Side-chain replacements in a nanobody against a Bacteroidota HPt domain-containing protein

The target is an HPt domain-containing protein from unclassified Bacteroidota, possibly a single domain of it: MSTQEPKPYNLKKLSGFLGDDPQQVVEMIGLFLETIPPELVLLKENAARGCFDEVATIAHRIKPSLDVFDLQQAMKVIRTLELFSKDGATQREVPALVEELTVTLQYALKIMADELRH

The starting nanobody, numbered sequentially like the target, is: EVQLQASGGGLVQAGGSLRLSCAASGRTLSINATAWFRQAPGKEREFVTAITRRLGRTSYTDSVKGRFTISRDNAKNTVYLEMNSLKPEDTAVYYCATIYYNISGNYPNEDEYDYWGQGTQVTVSS

Modelled complex:
Amino acid sequence: MSTQEPKPYNLKKLSGFLGDDPQQVVEMIGLFLETIPPELVLLKENAARGCFDEVATIAHRIKPSLDVFDLQQAMKVIRTLELFSKDGATQREVPALVEELTVTLQYALKIMADELRH
Amino acid sequence: EVQLQASGGGLVQAGGSLRLSCAASGRTLSINATAWFRQAPGKEREFVTAITRRLGRTSYTDSVKGRFTISRDNAKNTVYLEMNSLKPEDTAVYYCATIYYNISGNYPNEDEYDYWGQGTQVTVSS
């Protein structure tokens, strides 16, 4: 699992904000797991309907959460997604970027959920 | 691992009310959401309602909106289902289930749920 790549997130920034309280870190992971999957559904639906203003709004809304967990790969994708959603010349690329973001975040969410079980 | 105990079922007249409880034990901080499903005799199990642990977001199947209310008490690790204005069509075994995370964002999908309680029978007479 982790032999090829480091973990897709790290908790240093979050822990620092929370005074290194393990219970608060667990609560924030749980909140992230509660909130991100519905946002990905909304991204897919709006991209499929060509509602690119809404895609940009959703992408902008979830970026701070990705930053707090230091999800570097997802941050790269979501920045491109937001930029391309705002520009008519690049909007046709948006559905593929939403799919890439979805795959990237679902992988991270699975690992977070597995660690929360411990 | 999480263990779930559903209770509160019984026999009630149409128009009546019942309150179901789903008590969780074990690794309860890992629970993302709790849902109620029901299965009437000879039918497929169907989604009724769900509530998320931390934000308390709810969803309901259309046939119970306005009649059923899901709630949670995280201090007691218990989820409640208040069922009002009960109809004979609500007769079923009611199951509670929990999920660690919901990849699809689709709380009605029973395949996403990790742990299931034993059912509690609800019977609504005409």
């Amino acid at each position: 699992m982790s032999t090829q790549e480091p973990k897709p997130y790290n908790l240093k920034k979050l822990s620092g904000f929370l005074g290194d309280d393990p219970q608060q870190v667990v609560e924030m992971i749980g909140l992230f797991l509660e909130t991100i999957p519905p946002e990905l559904v909304l991204l897919k639906e709006n991209a499929a309907r060509g509602c690119f203003d809404e895609v940009a709004t959703i992408a902008h809304r979830i970026k701070p959460s990705l930053d707090v967990f230091d999800l570097q790969q997802a941050m790269k994708v979501i920045r491109t997604l937001e930029l391309f959603s705002k520009d008519g010349a690049t909007q046709r690329e948006v559905p593929a970027l939403v799919e890439e973001l979805t795959v990237t975040l679902q992988y991270a969410l699975k690992i977070m959920a597995d660690e929360l079980r411990h | 691992e999480v263990q779930l105990q559903a209770s509160g079922g019984g026999l009630v007249q149409a128009g009546g009310s019942l309150r179901l409880s789903c008590a969780a034990s074990g690794r309860t901080l890992s629970i993302n959401a709790t849902a109620w499903f029901r299965q009437a005799p000879g039918k497929e199990r169907e989604f009724v309602t769900a509530i998320t642990r931390r934000l308390g977001r709810t969803s309901y199947t259309d046939s119970v909106k306005g009649r059923f209310t899901i709630s949670r008490d995280n201090a007691k690790n218990t989820v409640y289902l208040e069922m009002n204005s009960l109809k004979p069509e609500d007769t079923a075994v009611y199951y509670c289930a929990t999920i660690y995370y919901n990849i699809s964002g689709n709380y009605p999908n029973e395949d996403e749920y990790d742990y299931w309680g034993q059912g509690t029978q609800v019977t609504v007479s005409s």

All structures here are models, and their effects on binding are predicted from scores rather than measured.

The first mutant changes R to K at position 27 in CDR1, where arginine lies against target R117 and H118 and hydrogen-bonds to their backbone and that of L116. The replacement is predicted to improve binding and becomes the template, the best design so far. Lysine keeps only the H118 backbone bond, while binder L29 reaches target Q23. These contacts do not readily explain the gain.

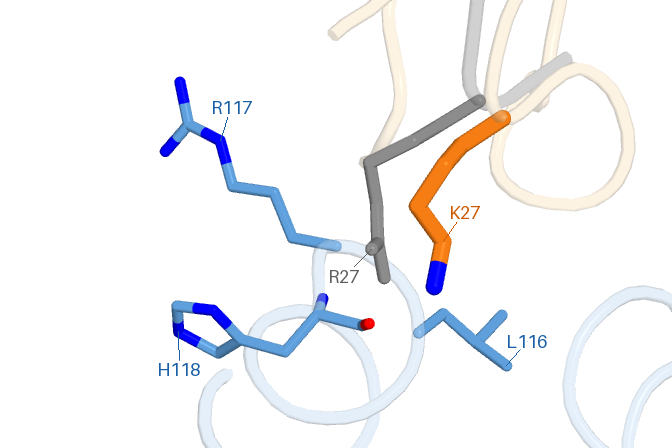
R to K at position 27 beside target L116, R117 and H118, with the old side chain gray, the new one orange and target residues blue. Only one of the repeated predictions is pictured each time, with dashes for its possible hydrogen bonds; the description keeps to bonds found in a majority of the models.

In CDR2, R to P at position 53 replaces a residue whose side chain only grazes target E34. Computed binding goes down, and the model cannot place the mutant reliably. Proline lacks an amide hydrogen, so it may disrupt the backbone hydrogen bonding between this loop and E34.

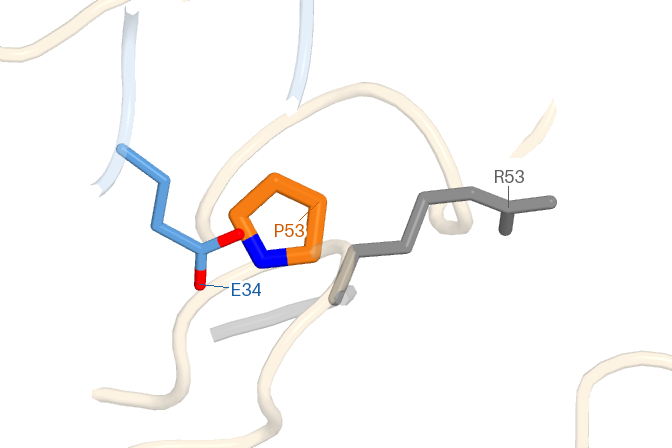
R to P at position 53, with target E34.

The replacement of I to T at position 103 alters a CDR3 residue resting against target Q106. This mutant scores above the template and takes its place. Threonine keeps the contact and adds a hydrogen bond from its backbone to Q106, and binder Y101 regains a contact with target K110. A smaller, polar residue plausibly suits the glutamine better.

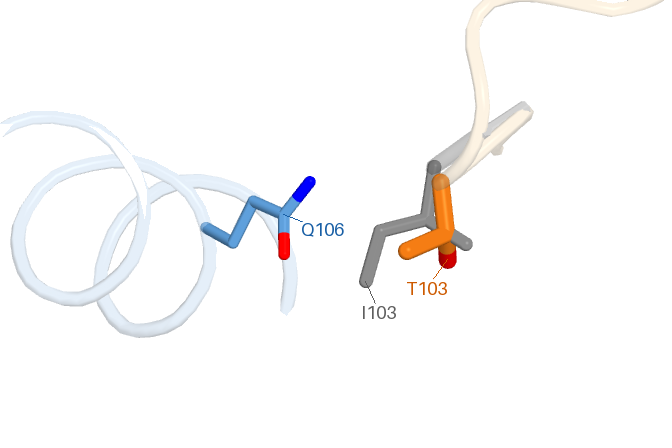
I to T at position 103, with target Q106.

Next comes L to N at position 55, a CDR2 leucine that leans on target L31 and bonds through its backbone to target E34. The change is predicted to impair binding severely. Asparagine retains both interactions and adds a hydrogen bond to target T35, but binder K27 and S30 lose contacts with the target's C-terminal end. The new bond probably cannot repay the loss of a hydrophobic partner for L31.

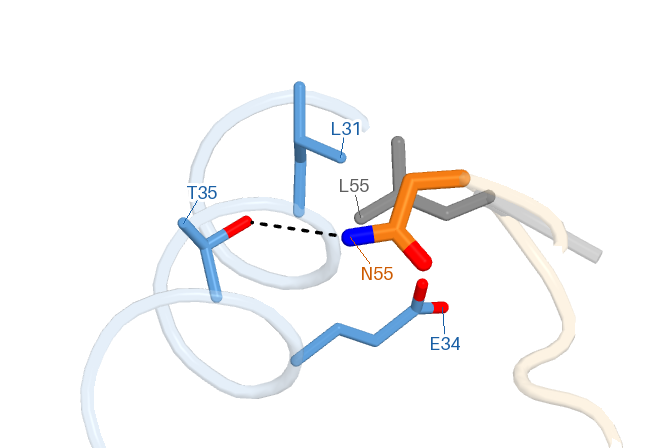
L to N at position 55, with target L31, E34 and T35.

With Y to V at position 101, CDR3 gives up a ring that spans target L33, L109, K110 and A113. The mutant is inferior by the score. Valine reaches only L109 and A113, and appears too short to cover this largely nonpolar patch.

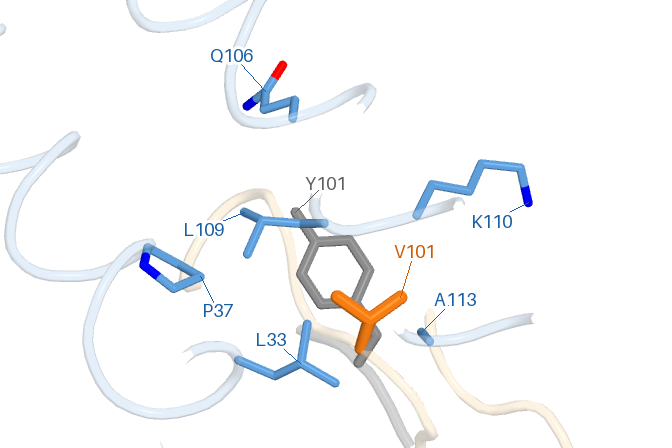
Y to V at position 101, with target L33, L109, K110 and A113.

L to R at position 55 again replaces the leucine lying on target L31. Computed binding falls sharply. Arginine touches L31 and target E34 but forms no salt bridge. Together with asparagine, it suggests that this site prefers a nonpolar side chain, even with an acidic residue nearby.

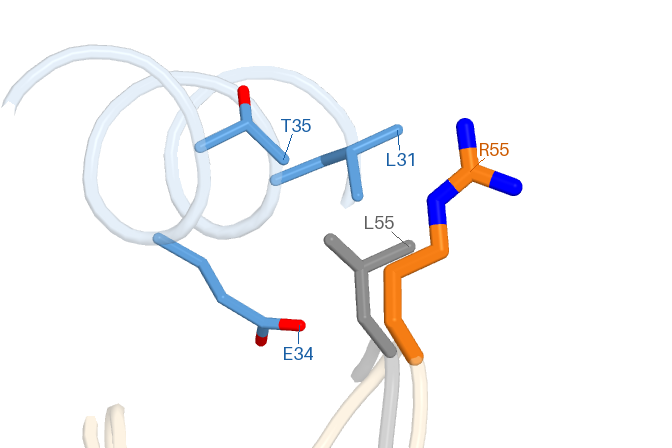
L to R at position 55, with target L31, E34 and T35.

Another CDR3 mutant carries Y to V at position 100, where tyrosine contacts target A113 and R117 and hydrogen-bonds to target D114 and R117. It scores level with the template, which is retained. Valine loses the hydrogen bonds but nestles against target A113, L116 and R117, and binder L29, N32 and L55 gain contacts. These gains may offset the loss.

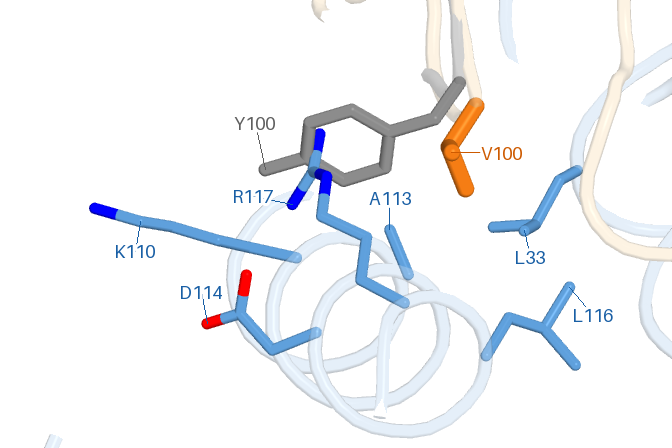
Y to V at position 100, with target A113, D114, L116 and R117.

S to I at position 104 enlarges a CDR3 residue that just brushes target V41. This is predicted to diminish binding greatly. Isoleucine makes only glancing contact with target P37, V41 and Q106, which leaves the drop unexplained, although a branched side chain might strain the loop.

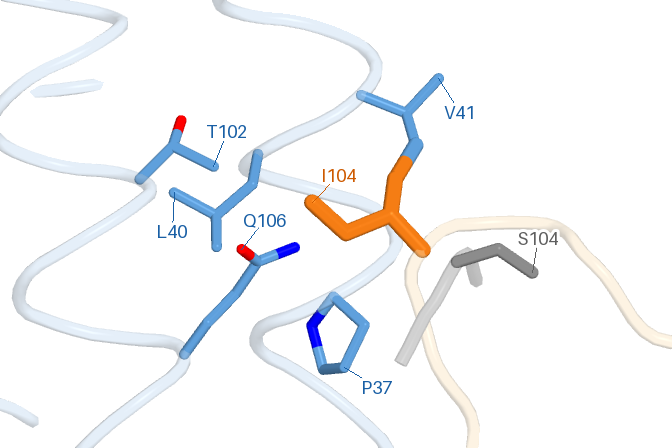
S to I at position 104, with target P37, V41 and Q106.

Back in CDR1, N to L at position 32 replaces a residue that scarcely reaches target L33 and E34. The mutant is far superior by the score and becomes the template. Leucine settles against both residues, and binder Y101 shifts from L33 to bond with the backbone of target Q106. The likely benefit is that leucine fills a loose spot between L33 and the nonpolar stem of E34.

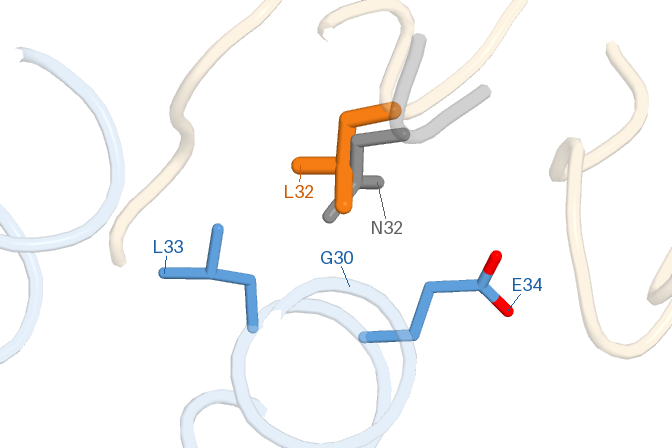
N to L at position 32, with target G30, L33 and E34.

Nearby, S to N at position 30 alters a serine tucked against target L116 and R117. Computed binding drops steeply. Asparagine hydrogen-bonds to the L116 backbone but no longer touches R117, and binder T103 leaves target Q106. The space may suit only a small residue.

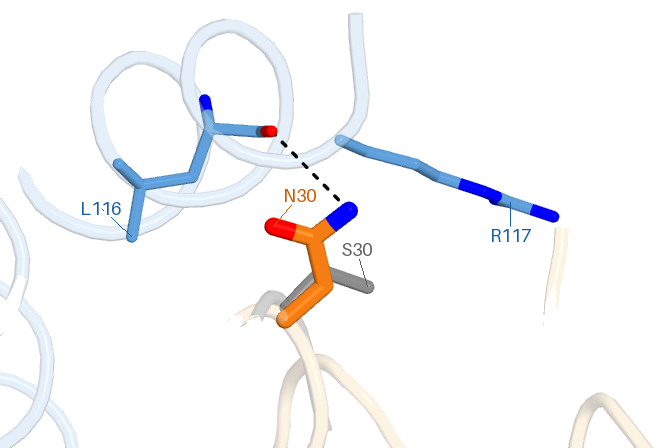
S to N at position 30, with target L116 and R117.

Y to R at position 100 removes a tyrosine that, in the present template, hydrogen-bonds to target K110 and D114 and lies against target A113, D114 and R117. The mutant scores far below the template. Arginine forms a salt bridge with target D114, but loses K110 and A113 and brings positive charge close to R117. Repulsion and poorer packing probably outweigh the ion pair.

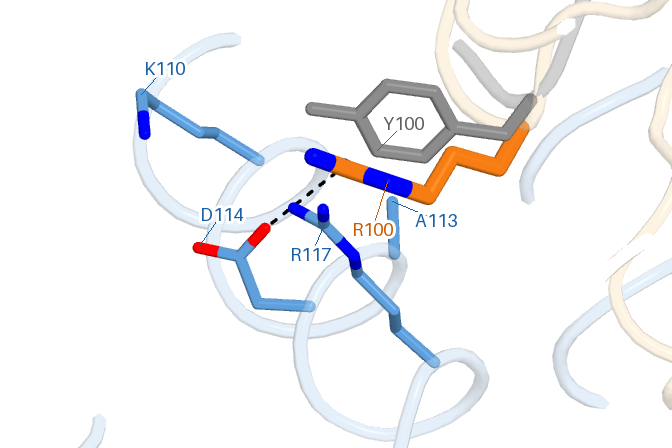
Y to R at position 100, with target K110, A113, D114 and R117.

The same tyrosine, with its bonds to target K110 and D114, is exchanged in Y to I at position 100. A large loss of binding is predicted. Isoleucine touches only target R117, and binder L29, S30 and L32 each lose a contact. Since valine was tolerated in an earlier template, losing the ring cannot be the whole reason. Valine's contacts with target A113 and L116, or the arrival of binder L32 since then, may account for the difference.

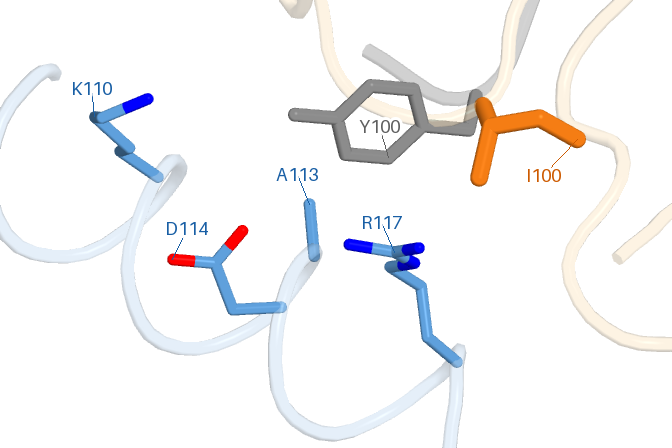
Y to I at position 100, with target K110, A113, D114 and R117.

R to D at position 54 reverses the charge of a CDR2 residue that pairs with target E27, lies along target G30 and L31, and bonds through its backbone to target E34. Computed binding goes down heavily. Aspartate trades these interactions for a hydrogen bond to the L31 backbone and sits close to E34, whose like charge probably repels it.

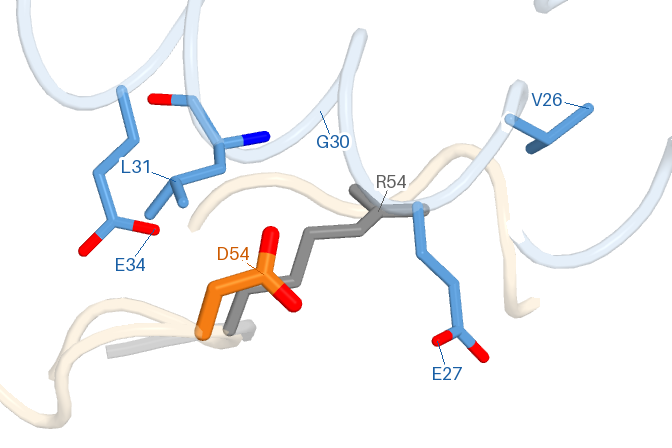
R to D at position 54, with target E27, G30, L31 and E34.

L to Q at position 32 replaces the leucine seated against target L33 and E34. The change is predicted to impair binding. Glutamine still touches E34 but exchanges its packing against L33 for a bond to that residue's backbone. As with the original asparagine, an amide seems a poorer match here than a hydrocarbon.

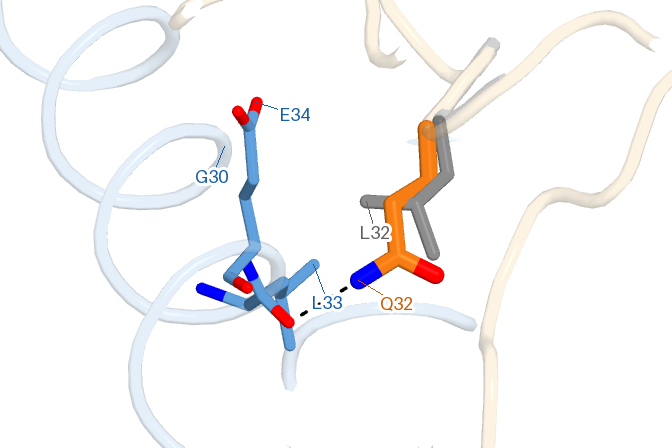
L to Q at position 32, with target G30, L33 and E34.

In CDR3, Y to W at position 115 changes a residue at the very edge of target R117. Computed binding is essentially unchanged, and the template stays. Tryptophan makes equally faint contact, so the larger ring seems to find nothing more to cover.

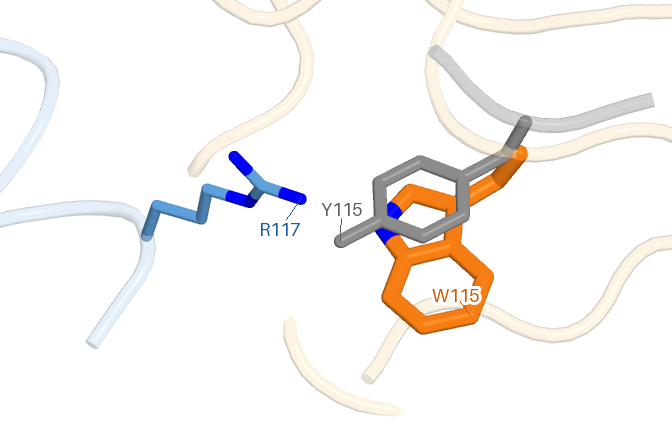
Y to W at position 115, with target R117.

Y to H at position 100 puts a smaller ring in place of the tyrosine that touches target K110, A113, D114 and R117. The mutant scores below the template. Histidine keeps only R117, and although the binder's D114 gains a salt bridge with that arginine, binder L32 and Y101 lose contacts. Like arginine and isoleucine, and unlike valine, histidine misses target A113, which may contribute to the decline.

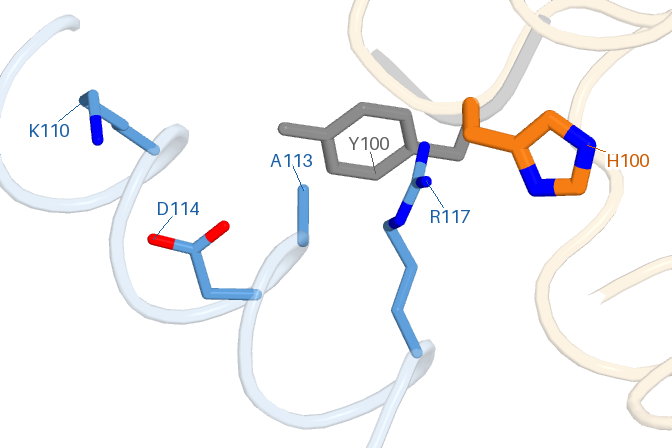
Y to H at position 100, with target K110, A113, D114 and R117.

The best design overall combines R to K at position 27, I to T at position 103 and N to L at position 32. It scores far above the starting nanobody, and its interface is modelled with confidence: EVQLQASGGGLVQAGGSLRLSCAASGKTLSILATAWFRQAPGKEREFVTAITRRLGRTSYTDSVKGRFTISRDNAKNTVYLEMNSLKPEDTAVYYCATIYYNTSGNYPNEDEYDYWGQGTQVTVSS

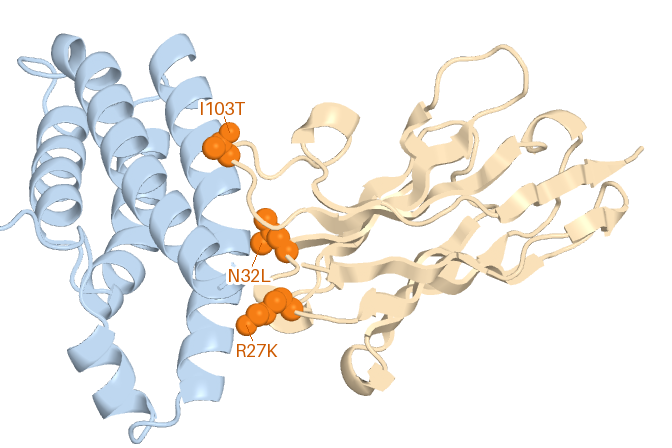
The whole final complex, with the target pale blue, the binder pale orange and the side chains that differ from the start as orange spheres.

Against the target helix running through E27 to E34, the predictions favor leucines at binder positions 32 and 55, covering target L33 and L31, and arginine at 54, pairing with target E27. Binder T52 and the backbone of positions 53 to 55 hold target E34 by hydrogen bonds. Along the target's C-terminal helix, they favor tyrosine at 101 over L109, K110 and A113, threonine at 103 beside Q106, and tyrosine at 100 reaching K110 and D114, although valine matched it in an earlier template. At the target's tip, a small serine at 30 and lysine at 27 are preferred.

The predictions disfavor polar or charged replacements for the two leucines, proline at 53, negative charge at 54, a short side chain at 101, larger residues at 30 and 104, and arginine, isoleucine or histidine at 100. A new hydrogen bond or salt bridge generally fails to raise computed binding when it comes at the cost of nonpolar fit.